# Designing a minibinder against a nematode Vps51 homolog

The target is vacuolar protein sorting-associated protein 51 homolog from Nematoda, possibly one domain of it: MWNERVHYDIRADFTKISVKICLKTFLEVVRLRTYSKFGLQQLQIDCHYLQLFLWGFVVDESLILNLLDGVFSSAVQRCVAPQLMEPTLVSLVCERE

The starting design is an 85-residue minibinder: SNKEAFLAILQFRLSNIAPNIASKLVEKIGEKASEEEVDEIAEEFRNLSLDERIELIKKLAKKYGVEVSDEEVEKMKKRVKRMKQ

Computed backbone of the complex, before any changes:
Amino acid sequence: MWNERVHYDIRADFTKISVKICLKTFLEVVRLRTYSKFGLQQLQIDCHYLQLFLWGFVVDESLILNLLDGVFSSAVQRCVAPQLMEPTLVSLVCERE
Amino acid sequence: SNKEAFLAILQFRLSNIAPNIASKLVEKIGEKASEEEVDEIAEEFRNLSLDERIELIKKLAKKYGVEVSDEEVEKMKKRVKRMKQ
């Protein structure tokens, strides 16, 4: 009989691998683009949303934070006039989705 | 050019721990600090542990004249605690 603990452990490992692949793919897409101020703000929202969404699936939050830091830093370097949205506004937008 | 990028990166990094003061703190830092100082602050922040980042935030807030209540410090500690889980 398959038990809940075994199922949960296998799912958690698969989810971790999927998250890592997803965020690394996200990074590669970001590295191929140039960003307007508004595009960067959209990415800011997307990164915060992904952090909130993925937080419930992955035990290692430092992995998520490090990968998203790399994504955002790369995008800022490709943005002519970087200006971020207020962090509390980003949180409100993401929580009302 | 590069200063704006460093300020944006710093704001992004601060937002995970201190979202309520991140924008104001970056604004004050940008008014007083050179491009090189901003880059150094952002890199120092990235290289610190999560608990050490809270202490750096408090130090920067005091240095650049941004008020941080005891309630806000407790919120930072709670956010860091969740990040380590």

The site is largely helical. The binder's first helix lies across the target's Cys47, Asp69, Phe72, Ser73 and Val76, and reaches Pro82, Leu84 and Pro87. The binder's second helix meets target Glu86, its third meets Asp69, and its fifth meets Trp55.

Nothing here has been made or tested; all structures and binding effects are computed. Every substitution is in the binder, and each design is built from and compared with the incumbent, the best design so far.

## 1. Gln11→Ala, Phe12→Leu and Met83→Ile

In the first helix, Gln11 rests on target Leu84, and Phe12 on Cys47 and Phe72. Met83, in the fifth helix, touches target Trp55. Together, the substitutions greatly weaken predicted binding. The variant has no reliable pose, and the loss cannot be assigned to any one change.

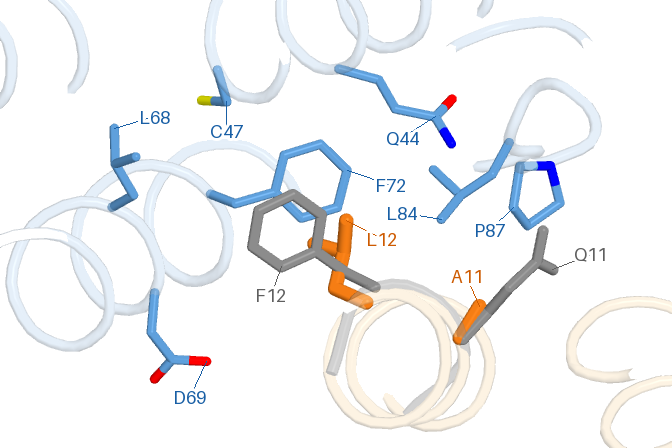
Phe12→Leu and Gln11→Ala, laid onto the earlier pose near target Cys47, Phe72 and Leu84, with old side chains gray, new ones orange and target residues blue. In every panel, a dashed line is a polar contact in that particular model; some don't hold up in repeat predictions, and the text doesn't count them.

## 2. Phe12→Leu

Here only the ring against target Cys47 and Phe72 is replaced. Predicted binding goes down, though less steeply than in design 1. Again the pose is uncertain. Leucine is hydrophobic too, so the position probably needs the breadth or flatness of an aromatic ring.

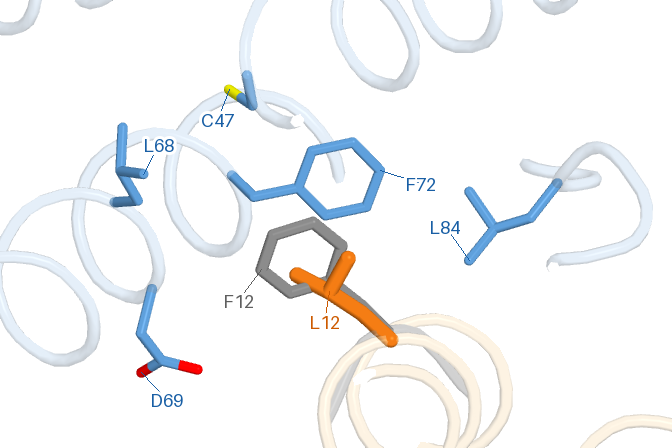
Phe12→Leu near target Cys47, Leu68 and Phe72.

## 3. Phe12→Tyr

The same ring, facing target Cys47 and Phe72, now gains a hydroxyl. With tyrosine in place, the binder is predicted to outbind the incumbent, and this design takes over. Tyr12 stays against Phe72, while its Cys47 contact and that of binder Met83 with Trp55 drop away. Keeping the ring plausibly preserves aromatic packing, but the contacts do not explain the gain.

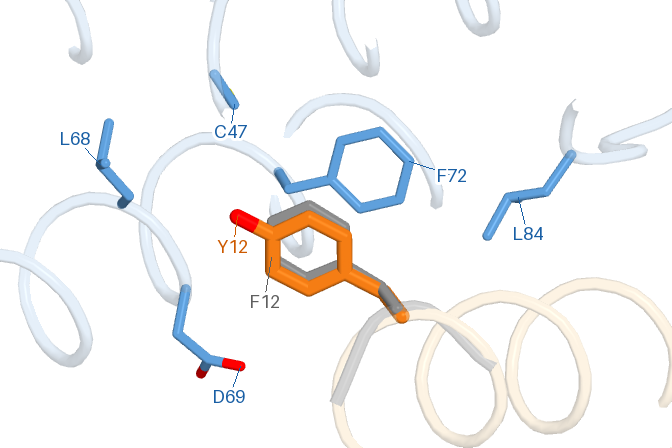
Phe12→Tyr near target Cys47, Asp69 and Phe72.

## 4. Ala5→Ile, Tyr12→Arg and Arg82→Val

In the first helix, Ala5 grazes target Val76 and Pro82, and Tyr12 lies against Phe72. Arg82, in the fifth helix, leans on target Trp55. Set against the incumbent, the variant is far inferior in predicted binding. No dependable pose emerges. Trading the ring for a charge is a likely contributor, given design 2, but the other substitutions could also matter.

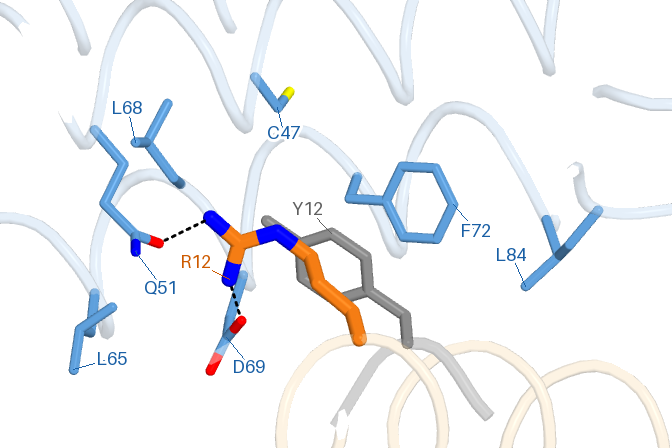
Tyr12→Arg near target Leu68, Asp69 and Phe72.

## 5. Ala8→Ile

Ala8, in the first helix, sets its methyl group against target Val76 and Pro82. In the prediction, this substitution looks like a step backward. Ile8 keeps both partners and adds Leu84, and binder Met83 returns to Trp55. Extra contact need not mean a better fit: the branched side chain may crowd a space suited to alanine.

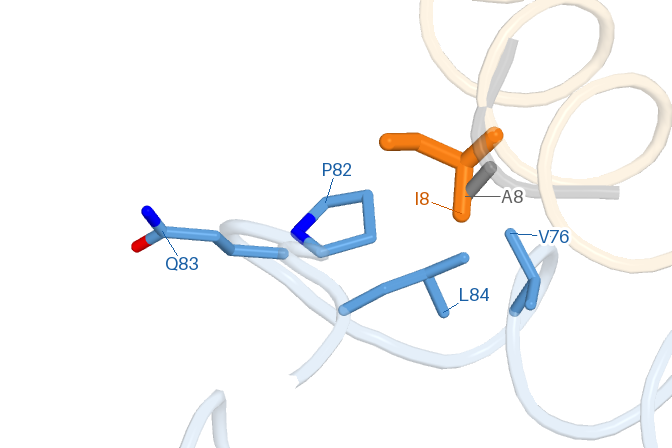
Ala8→Ile near target Val76, Pro82 and Leu84.

## 6. Met83→Lys

In the incumbent, Met83 of the fifth helix touches target Leu65. The substitution weakens predicted binding. Lys83 lies on Trp55 instead. Binder Tyr12, Asn16 and Leu50 pick up target Cys47, Leu65 and Glu61, respectively, while binder Glu4 leaves Pro82. A charge may suit this hydrophobic patch poorly, though the scattered changes obscure the cause.

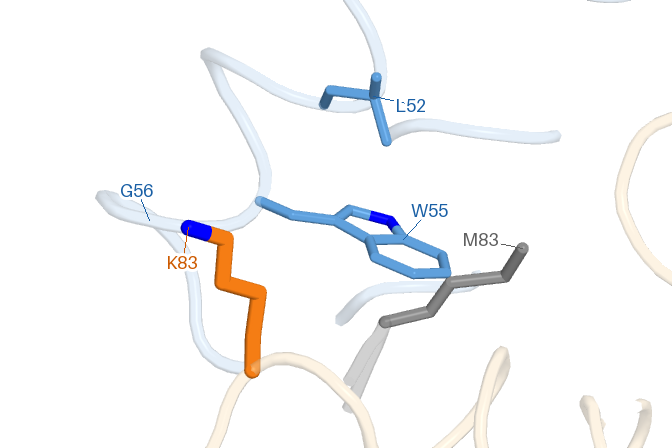
Met83→Lys near target Leu52 and Trp55, with the old binder laid onto the new pose.

## 7. Ser15→Val, Ser23→Asn and Arg82→His

Ser15, in the first helix, touches target Pro87. Ser23, in the second, hydrogen-bonds to target Glu86, and Arg82 rests on target Trp55. Modelled binding falls sharply with these substitutions, and the binder cannot be placed with confidence. Both serines give way to bulkier residues and the arginine to a shorter one, but their effects cannot be separated.

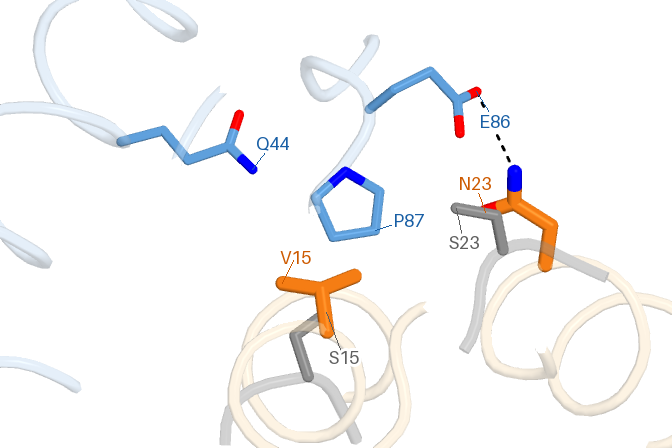
Ser23→Asn and Ser15→Val near target Gln44, Glu86 and Pro87.

## 8. Ala5→Lys

Ala5, early in the first helix, only brushes target Val76 and Pro82. With lysine there, the binder is expected to bind more strongly, and it becomes the incumbent. Lys5 lies along Val76 and Gln77 and hydrogen-bonds to the Gln77 backbone. Its length probably lets it do both jobs, with the hydrocarbon stem packing and the amino tip reaching a polar partner.

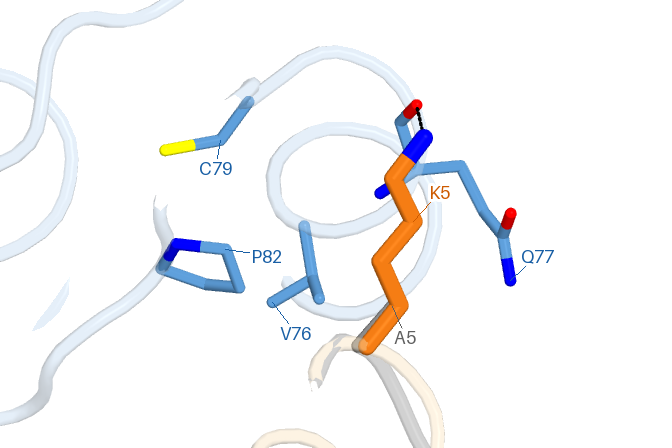
Ala5→Lys near target Val76, Gln77 and Pro82.

## 9. Ala8→Met

Ala8 still sits against target Val76 and Pro82. Compared with the incumbent, the methionine variant has far poorer predicted binding. The pose shifts, and Met8 touches Pro82 and Leu84 but not Val76.

Binder Lys5 loses its packing on target Gln77 and gains a hydrogen bond to the Cys79 backbone. Binder Gln11 moves from Leu84 to Pro87, binder Tyr12 gains Cys47, and binder Met83 leaves Leu65. Both branched isoleucine and flexible methionine lose ground at position 8, suggesting that size is the problem.

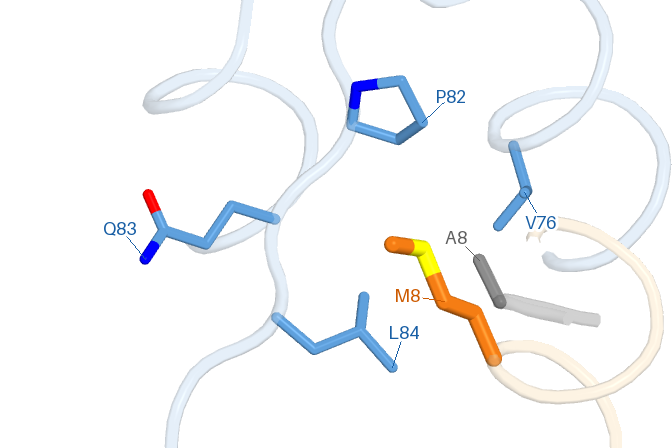
Ala8→Met near target Val76, Pro82 and Leu84.

## 10. Glu4→Pro, Ser15→Ala and Val26→Ala

In the first helix, Glu4 touches target Pro82 and Ser15 touches Pro87. Val26, in the second helix, has no consistent partner on the target. This combination looks like an improvement in predicted binding, and all three substitutions carry forward.

Pro4 and Ala15 keep the same partners, and Ala26 stays out of contact. Binder Asn16 takes over from Met83 against target Leu65. Nonpolar side chains may suit the target's proline rings, and proline is often tolerated near the start of a helix, but no single substitution can take the credit.

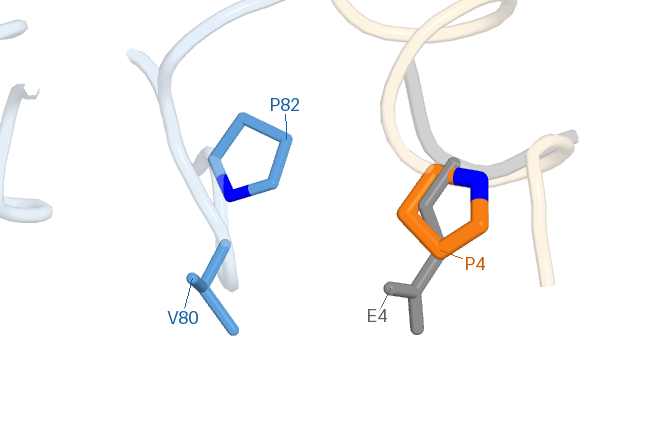
Glu4→Pro near target Val80 and Pro82.

## 11. Glu27→Lys

Glu27, in the second helix, makes no lasting contact with the target. Reversing its charge leaves predicted binding essentially unchanged, so the incumbent stays. Lys27 finds no steady partner either, which probably explains the indifference.

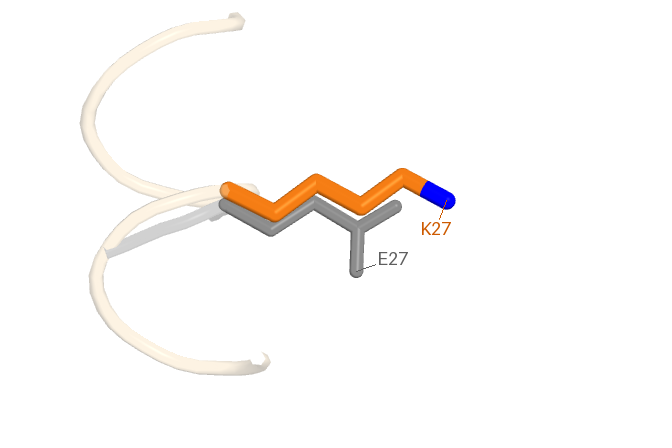
Glu27→Lys, with no target residue near enough to be drawn.

## 12. Gln85→Arg

Gln85, at the binder's tail, rests on target Val59. This substitution leaves modelled binding about as it is and is not kept. Arg85 only skims Val59 and Asp60, and binder Met83 regains Leu65. No salt bridge to Asp60 appears, perhaps because a chain end is too mobile to hold one.

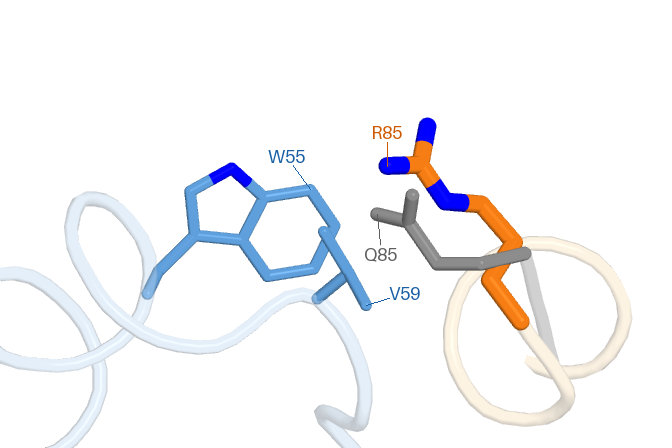
Gln85→Arg near target Trp55 and Val59.

## 13. Arg13→Met

Arg13, in the first helix, lies against target Asp69, forms a salt bridge with it and hydrogen-bonds to Ser73. With methionine, predicted binding drops steeply. Met13 makes only glancing contact with Asp69. It is long but lacks arginine's charge and hydrogen-bond donors, so the lost polar interactions are the likely cause.

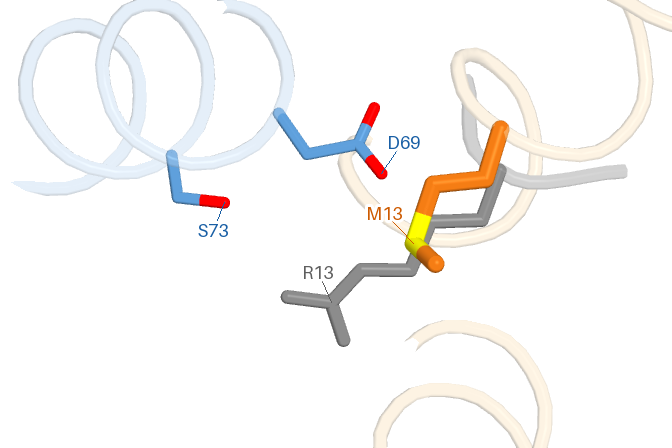
Arg13→Met near target Asp69 and Ser73.

## 14. Lys5→Phe, Gln11→Ser and Asn16→Phe

All three positions are in the first helix. Lys5 touches target Val76, Gln77 and Pro82 and bonds to the Gln77 backbone, while Gln11 touches target Leu84 and Asn16 touches Leu65. With these substitutions in place, the binder is predicted to underperform the incumbent badly.

The pose shifts. Phe5 keeps Val76 and Gln77 but loses the hydrogen bond, Ser11 hardly reaches Leu84, and Phe16 spreads over target His48, Gln51, Leu52 and Leu65. Binder Ala8 leaves Pro82, binder Tyr12 gains Cys47, and binder Pro19 meets Pro87 and Ser91. The added packing may come at the expense of the helix's original fit, though no substitution is isolated.

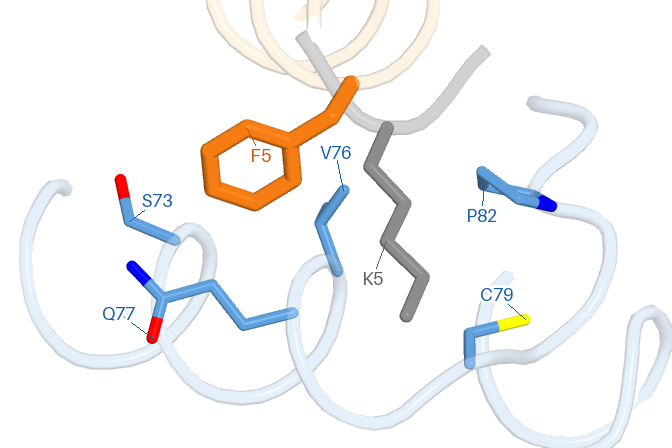
Lys5→Phe near target Val76, Gln77 and Pro82.

## 15. Ile9→Ser

Ile9, in the first helix, packs against target Ser73 and Val76. Measured against the incumbent's predicted binding, the serine variant is inferior. Ser9 scarcely touches either residue, and is probably too small and polar to cover Val76.

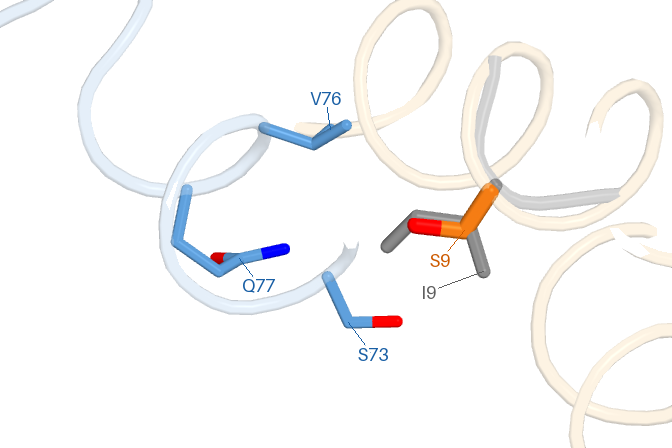
Ile9→Ser near target Ser73 and Val76.

## 16. Ile9→Val

The isoleucine against target Ser73 and Val76 now loses a single carbon. For predicted binding this looks like a wash, and isoleucine stays. Val9 retains both contacts, suggesting that a branched hydrophobic side chain matters more than its exact length.

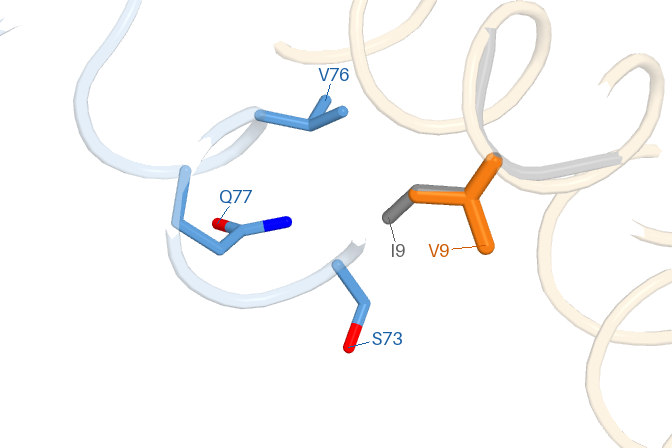
Ile9→Val near target Ser73 and Val76.

## The resulting binder

Design 10 is the best overall: SNKPKFLAILQYRLANIAPNIASKLAEKIGEKASEEEVDEIAEEFRNLSLDERIELIKKLAKKYGVEVSDEEVEKMKKRVKRMKQ

It carries Glu4→Pro, Ala5→Lys, Phe12→Tyr, Ser15→Ala and Val26→Ala. Its predicted binding is far stronger than the starting design's, and its interface is modelled with confidence.

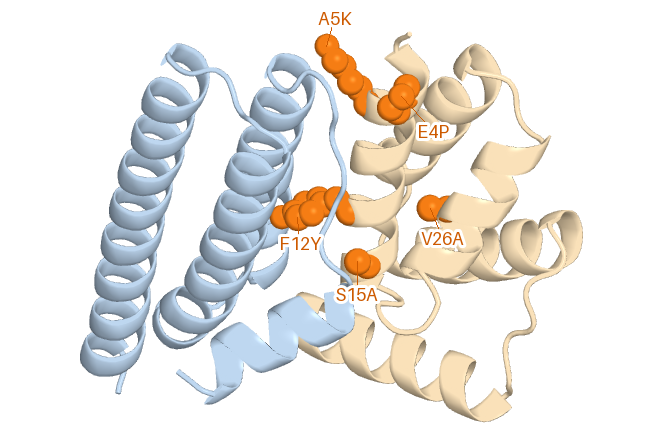
The final complex, with the target pale blue, the binder pale orange and side chains that differ from the start as orange spheres.

## What this target wants

The predictions favor an interface carried by the binder's first helix. Position 12 wants an aromatic ring against target Phe72, with tyrosine the best tried. Position 13 wants arginine for target Asp69 and Ser73. Around target Val76, the favored set is a long hydrogen-bond donor such as lysine at 5, a small alanine at 8, and isoleucine or valine at 9.

Binder Pro4 and Ala15 sit well on target Pro82 and Pro87, although their benefit is seen only jointly with Ala26. Binder Gln11, Asn16, Ser23 and Arg82 contact target Leu84, Leu65, Glu86 and Trp55, respectively, but their individual worth is untested. Positions 27 and 85 tolerate the positive charges tried.

The predictions argue against bulk at 8, serine at 9, losing the ring at 12 or the charge at 13, and lysine at 83. They also caution against adding contacts at the cost of the first helix's close fit.